# Binder notebook: an antibody Fv against a bacterial sulfur carrier subunit

The target is the molybdopterin synthase sulfur carrier subunit from Bacteria.

Target sequence, whose residues carry no prefix below: MPNKLKIQYFALLREQRGLDEETVETKAATAEQLYEELVQKHGFGLPTSSLKVAVNDDFADWNAPLNDGDNVVFIPPVAGG

Starting antibody Fv, numbered sequentially along each chain, with H: for heavy and L: for light: VH: QVQLVQSGAEVKKPGSSVKVSCKASGGIFSDDRISWVRQAPGQGLEWMGWILPEFGLPNYAQKFQGRVIITADESSNTAYMELNSLKSEDTAVYYCAKRPSPRRSSSSRSRGSLEIIWGQGTMVTVSS VL: DIVLTQTPLSLPVSLGDQASISCRSSQSLDDFGGNNYLHWYLQKPGQSPKLLIYKVSNRASGVPDRFSGSGSGTDFTLKISRVEAEDLGVYFCSQDRMFRSVTFGAGTKLELK

Backbone model:
């Protein structure tokens, strides 16, 4: 029973993936499991400790559950501020 | 519960700049966006931008791009909004706002308890 | 930019009436998974705005159940089943999606006849 998720990428992750966003089907149950799956597929170099994750526009813990139809955003640090 | 306290009212001349502060207390400052919204007399709400303080990451409304600078200082739990090249139409009450830290977690069961905390507002009057 | 059009701009009522406020978006707000990031605020005279409803139909903390929201796509409605004196003020709809622009409707003033 895989979930359909939309994933948005920013900054270095967008550059490494080559996409602003994509829809995926996944059995990952948490944001952390999803990110680990994406690291395996695409070779992202940033650890979760250096990122924020948001689900449906709410910032989330990495162990937060994912549901079908969720929009997941990975937010790496950026220069500025 | 987090509280947002803004700096006091200001009277400015056209062409000058204003910097409004928004100090957070009683909660976590850096874990979500701090947003800036203004309201001209007798008019509606206008979103100026926000900052994610942990990363120093701003997002500006297109109308204000190039004129507004939003910053945050984690050591003082204070966000700032600076608006340059002031005109009379910039006369407004300026608000900061923040979501309480509503992190989605394995223990979260409801989103119906979400609240937005607003500062008290800062009147900025631009006149000759 | 997305434009939100509220109707009516002024809504005179008697206490105990049902009230209904419309917010129409210039573009569909439908997003992945059926999410619509459309929110409602109430601003009482001399006060900061307060969130009432987020993501169309979810009541914010402390908001009475006489407030309800509905809609999708371009058409959204806020309803108050029985207006009380504390409900008077200006209601704004807003669309707010992280990393997108944020807009507000012009407001609907709920006032006594």
């Amino acid at each position: 029973m895989p979930n359909k998720l939309k994933i948005q990428y920013f900054a270095l992750l967008r550059e490494q993936r080559g996409l602003d966003e994509e829809t995926v089907e996944t059995k990952a149950a948490t944001a952390e499991q999803l990110y680990e799956e994406l690291v395996q597929k695409h070779g992202f170099g940033l650890p979760t400790s250096s990122l924020k994750v948001a689900v449906n526009d709410d910032f989330a813990d990495w162990n937060a559950p994912l549901n079908d139809g969720d929009n997941v955003v990975f937010i790496p640090p950026v220069a500025g501020g | 519960q987090v509280q947002l306290v803004q700096s006091g009212a200001e009277v400015k001349k056209p062409g000058s700049s204003v910097k409004v502060s928004c100090k957070a207390s009683g909660g976590i400052f850096s874990d979500d966006r701090i947003s800036w919204v203004r309201q001209a007399p007798g008019q509606g709400l206008e979103w100026m931008g926000w900052i994610l303080p942990e990363f120093g990451l701003p997002n500006y409304a297109q109308k204000f791009q190039g004129r507004v600078i939003i910053t945050a200082d984690e050591s003082s739990n204070t966000a700032y909004m600076e608006l340059n090249s002031l005109k009379s139409e910039d006369t407004a009450v300026y608000y900061c706002a923040k979501r309480p830290s509503p992190r989605r977690s394995s223990s979260s069961r409801s989103r119906g308890s979400l609240e937005i905390i607003w500062g008290q507002g800062t009147m900025v009057t631009v006149s000759s | 930019d997305i434009v939100l059009t509220q109707t009516p701009l002024s809504l005179p009522v008697s206490l105990g009436d049902q009230a209904s406020i419309s917010c129409r978006s210039s573009q569909s707000l439908d997003d992945f998974g059926g999410n619509n990031y459309l929110h409602w605020y109430l601003q009482k005279p001399g006060q900061s705005p307060k969130l009432l409803i987020y993501k169309v139909s979810n009541r914010a903390s402390g908001v009475p159940d006489r407030f309800s929201g509905s809609g999708s796509g371009t058409d959204f409605t806020l309803k108050i089943s029985r207006v009380e004196a504390e409900d008077l003020g200006v209601y704004f709809c807003s669309q707010d999606r992280m990393f997108r622009s944020v807009t507000f409707g012009a407001g609907t003033k709920l006032e006594l006849k």

Every structure and every change in binding reported here is computed, not measured.

## H:Pro102Ala

In our computational screen, H:Pro102Ala is predicted to leave binding unchanged. The running best is still the starting design. H:Pro102 sits in CDR-H3, the third heavy-chain binding loop, and has no lasting contact with the target. The alanine that replaces it only grazes Phe59. Contacts this slight offer little to gain or lose, which is consistent with the flat result, though they say nothing about how the residue shapes the loop.

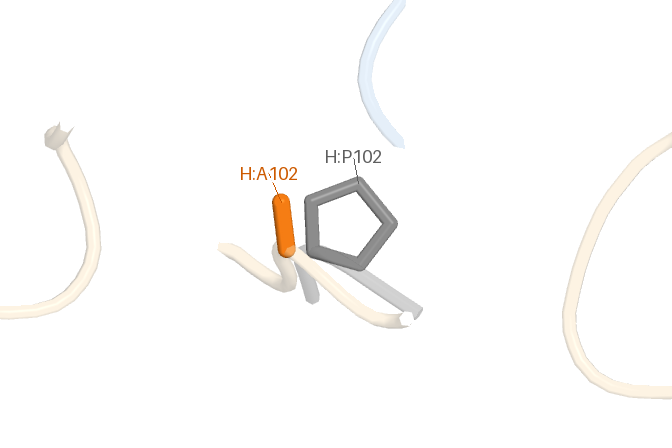
Close-up of H:Pro102Ala, with the old side chain in gray and the new one in orange; no target residue is close enough to be drawn. In every panel, a dashed line is a polar contact in that particular model; the discussion ignores those that don't recur across predictions.

## L:Gly33Thr

Quick pass on L:Gly33Thr: the change seems to hurt predicted binding, so the running best stays as it is. L:Gly33, in CDR-L1, lightly touches Gly69 of the target. Threonine makes a fuller contact with Gly69, but the whole modelled pose shifts. H:Leu57 gains Phe10 and L:Arg100 gains a salt bridge with Glu21, while H:Leu52 loses its packing against Lys52 and H:Phe55 loses Leu51. H:Arg103 also moves away from the like-charged Lys52. A likely reason is size: glycine has no side chain, and threonine adds bulk where the two chains run close.

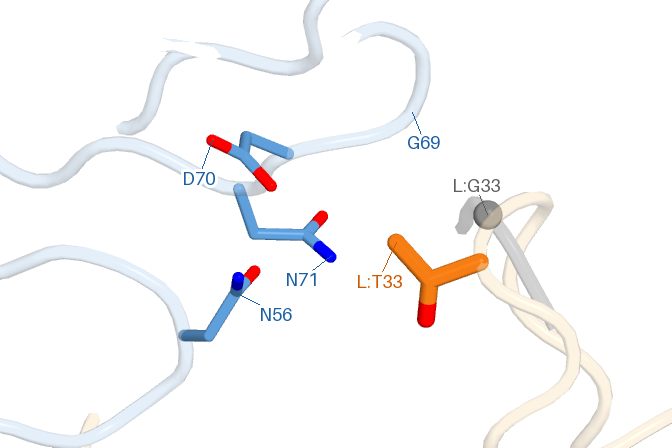
Close-up of L:Gly33Thr, with target residues Asn56, Gly69, Asp70 and Asn71 in blue.

## H:Phe55Asn

H:Phe55Asn vs. the running best: predicted to be far weaker, and not carried forward. H:Phe55, in CDR-H2, lies against a largely nonpolar patch of the target made of Leu51, Lys52, Ile75, Pro76 and Pro77. With asparagine there, the model no longer settles on a trustworthy placement of the antibody, so there are no new contacts to read. The probable cause is polarity. Asparagine is smaller and polar, and cannot replace the greasy surface that phenylalanine offers these residues.

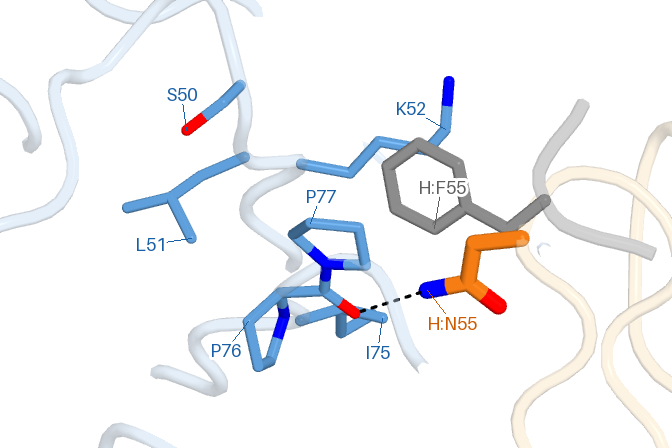
Close-up of H:Phe55Asn, with target residues Ser50, Leu51, Lys52, Ile75, Pro76 and Pro77 in blue.

## L:Asn35Arg

In our computational screen, L:Asn35Arg is predicted to strengthen binding, and this variant becomes the running best. L:Asn35, in CDR-L1, merely brushes Asn56 and Gly69. The arginine side chain hydrogen-bonds to Asn56, packs against it, and hydrogen-bonds to the backbone of Gly69.

Elsewhere, L:Tyr37 gains a side-chain hydrogen bond to the backbone of Asn56 and H:Glu54 packs against Lys52, but L:Asp96 comes near the like-charged Asp57. H:Arg104 gives up its packing on Val55 and its backbone hydrogen bond with Phe59, and H:Arg103 is no longer close to Lys52. The gain plausibly comes from arginine's length and its several hydrogen-bonding groups, which let one side chain serve two target residues.

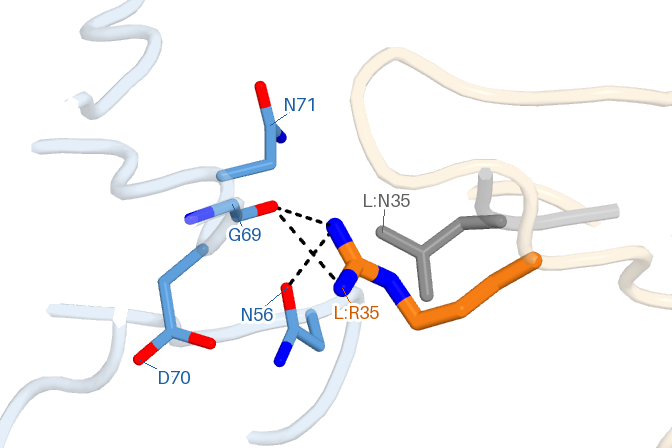
Close-up of L:Asn35Arg, with target residues Asn56, Gly69, Asp70 and Asn71 in blue.

## H:Phe55Leu

Quick pass on H:Phe55Leu: the change seems neutral for predicted binding, and the running best keeps its phenylalanine. This is the CDR-H2 position where asparagine was tried. Leucine still packs against Lys52 and Ile75 but gives up Leu51, Pro76 and Pro77. The nearby like charges of L:Asp96 and Asp57 also separate. Unlike asparagine, leucine is nonpolar, which may be why the smaller footprint costs so little here.

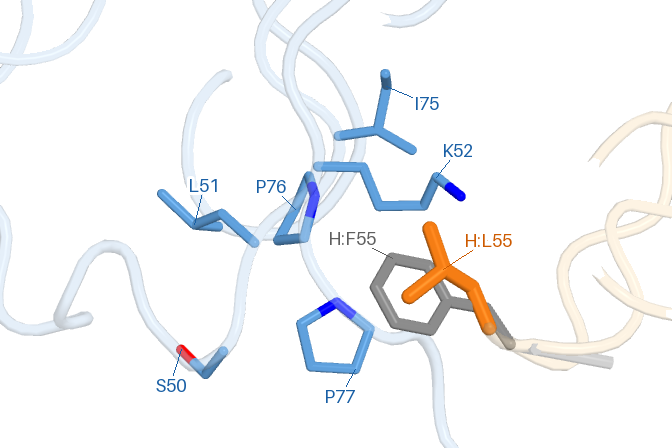
Close-up of H:Phe55Leu, with target residues Ser50, Leu51, Lys52, Ile75, Pro76 and Pro77 in blue.

## H:Ser106His

H:Ser106His vs. the running best: predicted to be equivalent, so the running best does not change. H:Ser106, in CDR-H3, skims Asn63 and Ala64. Histidine is larger, yet it holds no lasting contact with the target in the model. H:Glu54, in a different loop, stops packing against Lys52. The serine was contributing little direct contact, so its replacement probably has little to disrupt.

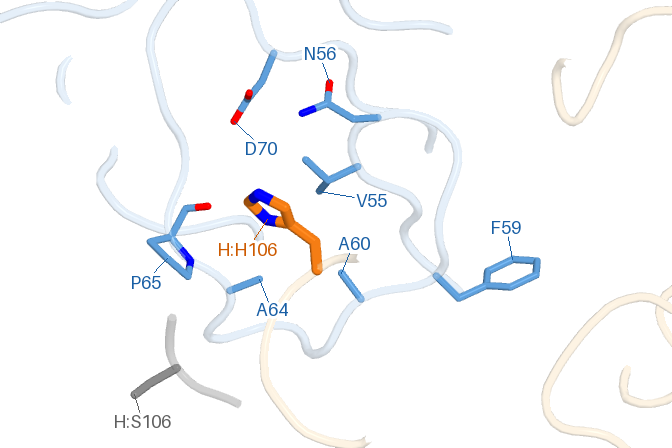
Close-up of H:Ser106His, with the old binder laid onto the new pose and target residues Val55, Asn56, Phe59, Ala60, Ala64, Pro65 and Asp70 in blue.

## H:Ser105Glu

In our computational screen, H:Ser105Glu is predicted to leave binding unchanged, and the running best is kept. H:Ser105, also in CDR-H3, has only a faint contact with Asp61. Glutamate has no steady contact at all. An acidic side chain has no charge attraction to Asp61, which may be why it finds no partner there, but the prediction shows no clear penalty either.

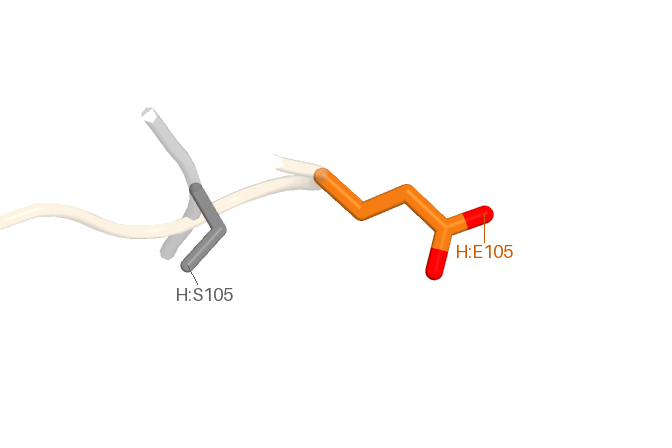
Close-up of H:Ser105Glu, with the old binder laid onto the new pose; no target residue is close enough to be drawn.

## H:Asp31Phe

Quick pass on H:Asp31Phe: the change seems to help predicted binding, and the variant becomes the running best, keeping L:Arg35. H:Asp31, in CDR-H1, only skims Lys52 and Phe59. Phenylalanine packs firmly against both.

The surroundings rearrange too. H:Phe55 now reaches Phe59, H:Arg99 forms a salt bridge with Asp57, and L:Arg97 hydrogen-bonds to Asn71. In exchange, H:Asp32 and H:Leu52 leave Phe59, and H:Glu54 leaves Lys52. The broad aromatic side chain likely suits Phe59 better than a small charged one, though the rearranged neighbors may share in the gain.

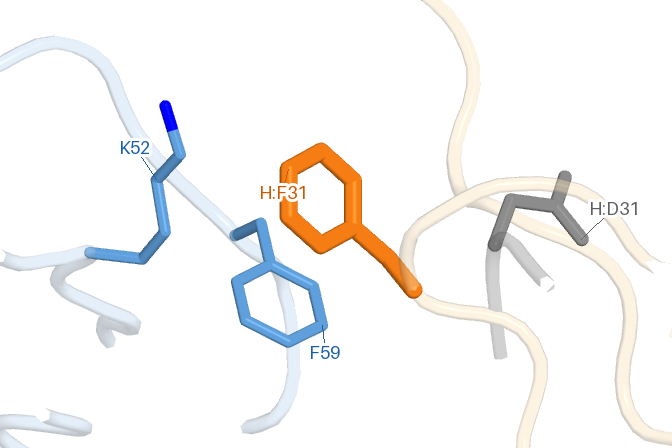
Close-up of H:Asp31Phe, with the old binder laid onto the new pose and target residues Lys52 and Phe59 in blue.

## L:Arg97Lys

L:Arg97Lys vs. the running best: predicted to be weaker, so the arginine stays. L:Arg97, in CDR-L3, hydrogen-bonds to Asn71, and lysine keeps that same bond. Both side chains are positively charged, and no other contact is seen to change. The listed contacts therefore do not explain the loss.

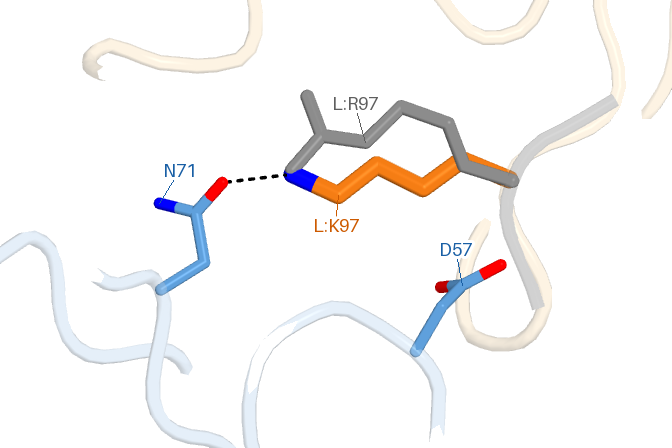
Close-up of L:Arg97Lys, with target residues Asp57 and Asn71 in blue.

## L:Asp30Leu

In our computational screen, L:Asp30Leu is predicted to weaken binding, and it is not carried forward. Neither the aspartate nor the leucine, in CDR-L1, has a lasting contact with the target. The visible difference lies nearby, where L:Tyr37 loses its side-chain hydrogen bond to the backbone of Asn56. The effect may therefore be indirect, but the contacts do not show how the change at position 30 would cause it.

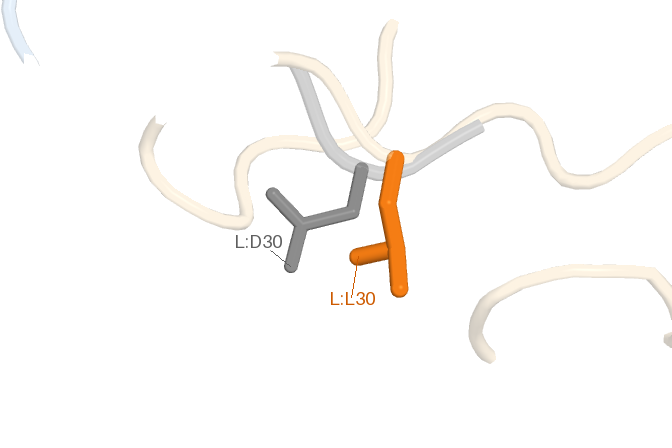
Close-up of L:Asp30Leu; no target residue is close enough to be drawn.

## H:Arg103Ile

Quick pass on H:Arg103Ile: the change seems to help predicted binding, and the variant becomes the running best, with L:Arg35 and H:Phe31 retained. In the starting design H:Arg103, in CDR-H3, pairs with Asp61 and packs against Phe59, but by this stage it has no steady target contact. Isoleucine packs against Phe59 and Ala60, and the neighboring H:Arg104 regains its backbone hydrogen bond with Phe59. A nonpolar side chain is a natural match for these two nonpolar residues, which probably accounts for at least part of the gain.

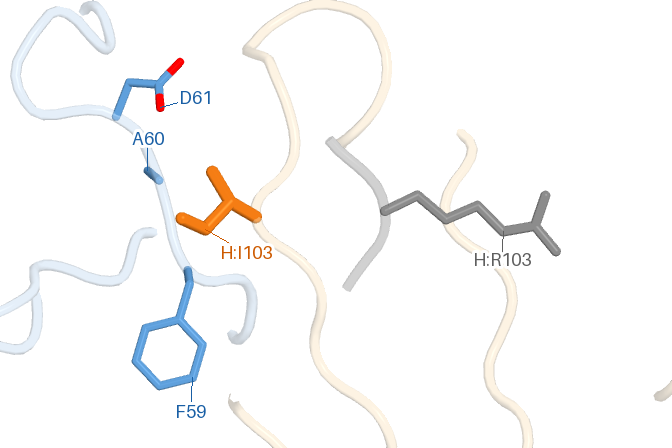
Close-up of H:Arg103Ile, with the old binder laid onto the new pose and target residues Phe59, Ala60 and Asp61 in blue.

## H:Pro102Ser

H:Pro102Ser vs. the running best: predicted to be weaker, so proline stays. This is the CDR-H3 position where alanine was tried on the starting design. H:Pro102 now grazes Phe59, and serine grazes both Asp58 and Phe59, so direct contact hardly differs. Around it, H:Ile103 loses its packing on Phe59 and L:Phe99 loses Asp57, while H:Arg104 gains a backbone hydrogen bond with Asp61 and H:Ser106 packs against Asn63. The lost contact of H:Ile103 may matter most, but the contacts do not settle it.

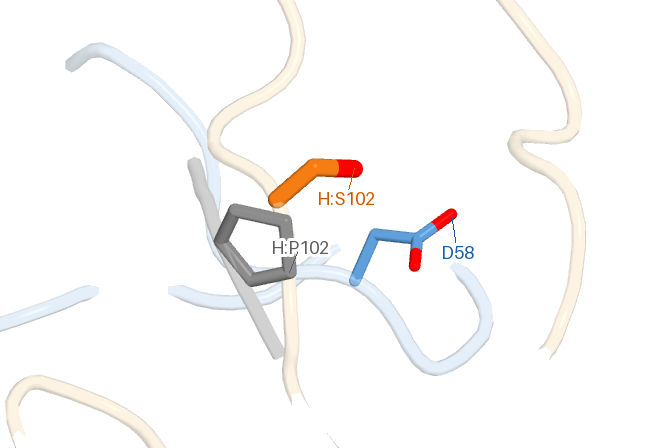
Close-up of H:Pro102Ser, with target residue Asp58 in blue.

## L:Met98Phe

In our computational screen, L:Met98Phe is predicted to weaken binding, and the running best keeps methionine. L:Met98, in CDR-L3, packs against Asp57 and makes a backbone hydrogen bond to it. Phenylalanine preserves both and adds packing on Phe59, yet H:Ile103 loses Ala60. The bulkier ring may crowd an already occupied area around Phe59. An extra contact is not automatically a better interface.

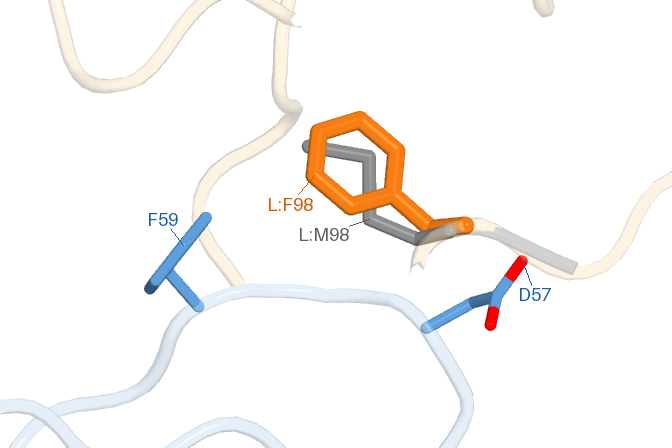
Close-up of L:Met98Phe, with target residues Asp57 and Phe59 in blue.

## H:Arg104Gly

Quick pass on H:Arg104Gly: the change seems to hurt predicted binding, and arginine is retained. H:Arg104, in CDR-H3, forms a salt bridge with Asp58, packs against it, and shares a backbone hydrogen bond with Phe59. Glycine keeps none of these.

H:Arg99 gains a side-chain hydrogen bond to the backbone of Asp57, and H:Gly112 gains a backbone hydrogen bond to Asp58, but H:Ser101 leaves Phe59 and L:Phe99 leaves Asp57. The simplest inference is that glycine, having no side chain, cannot supply the positive charge that pairs with Asp58.

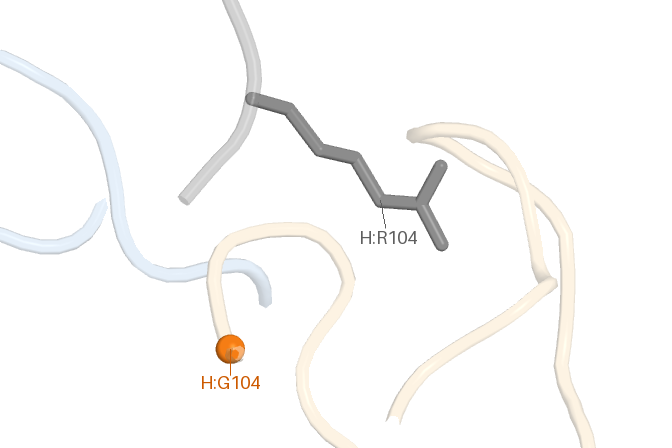
Close-up of H:Arg104Gly, with the old binder laid onto the new pose; no target residue is close enough to be drawn.

## H:Glu54Asp

H:Glu54Asp vs. the running best: predicted to be equivalent, and glutamate is kept. In the starting design H:Glu54, in CDR-H2, forms a salt bridge with Lys52, but in the running best it has no lasting target contact. Aspartate has none either. The two carry the same charge and differ only modestly in length, so a flat result is unsurprising.

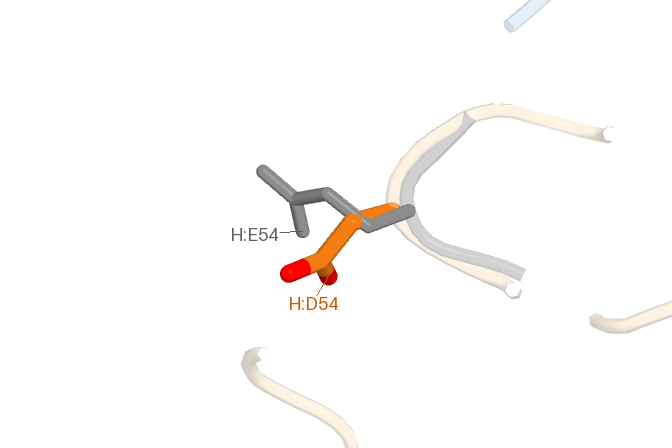
Close-up of H:Glu54Asp; no target residue is close enough to be drawn.

## L:Asp31Glu

In our computational screen, L:Asp31Glu is predicted to weaken binding, and aspartate stays. L:Asp31, in CDR-L1, hydrogen-bonds to Asn71 and packs against it, whereas glutamate just brushes it. Other contacts go as well: L:Arg35 loses a salt bridge with Asp70, L:Gly33 loses its backbone hydrogen bond with Gly69, and H:Ile103 loses Phe59. L:Arg100 also comes near the like-charged Lys6. The charge is unchanged, so the extra length of glutamate is the likelier source of trouble.

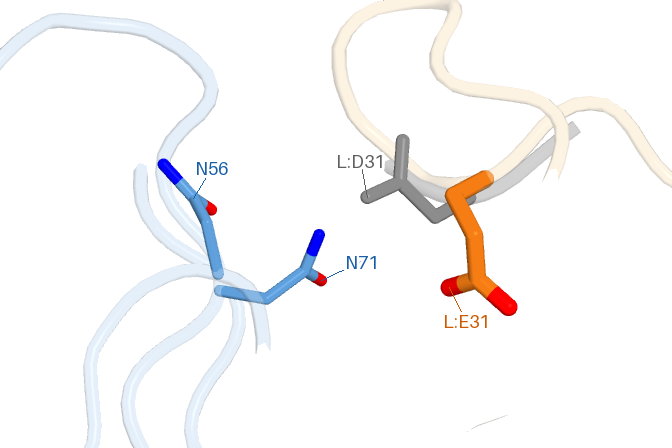
Close-up of L:Asp31Glu, with target residues Asn56 and Asn71 in blue.

## The overall best

The overall best carries three changes from the start: L:Asn35Arg, H:Asp31Phe and H:Arg103Ile. Together they are predicted to bind far more strongly than the starting design, and the model places the complex with confidence.

Final design, heavy and light chains: VH: QVQLVQSGAEVKKPGSSVKVSCKASGGIFSFDRISWVRQAPGQGLEWMGWILPEFGLPNYAQKFQGRVIITADESSNTAYMELNSLKSEDTAVYYCAKRPSPIRSSSSRSRGSLEIIWGQGTMVTVSS VL: DIVLTQTPLSLPVSLGDQASISCRSSQSLDDFGGRNYLHWYLQKPGQSPKLLIYKVSNRASGVPDRFSGSGSGTDFTLKISRVEAEDLGVYFCSQDRMFRSVTFGAGTKLELK

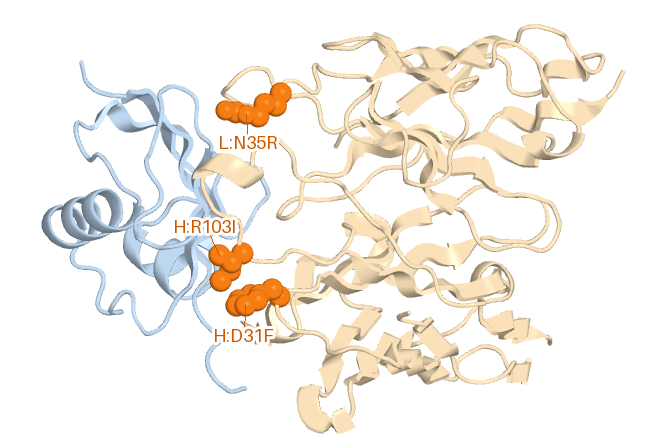
The whole final complex, with the target in pale blue, the binder in pale orange, and the side chains that differ from the start as orange spheres.

## What this target wants from a binder

The predictions favor nonpolar side chains around Phe59. Phenylalanine at H:31 and isoleucine at H:103 each improve the prediction when introduced. At H:55, which faces Lys52 and Ile75, phenylalanine and leucine score alike while asparagine is severely damaging, so that position should stay nonpolar.

They also favor well-placed polar groups along the rim. Arginine at L:35 serves Asn56 and Gly69, and in the final design Asp70 too. Arginine at H:104 pairs with Asp58, and glycine is a poor substitute. Aspartate at L:31 suits Asn71 better than the longer glutamate. Arginine is preferred to lysine at L:97, for reasons the contacts leave open.

Bulk needs care: threonine at L:33 and phenylalanine at L:98 both add contact yet weaken the prediction. Leucine at L:30 and serine at H:102 are also best avoided, though neither loss is well explained, and alanine at H:102 is tolerated in the starting design. The changes tried at H:54, H:105 and H:106 make little predicted difference, so those positions look more permissive.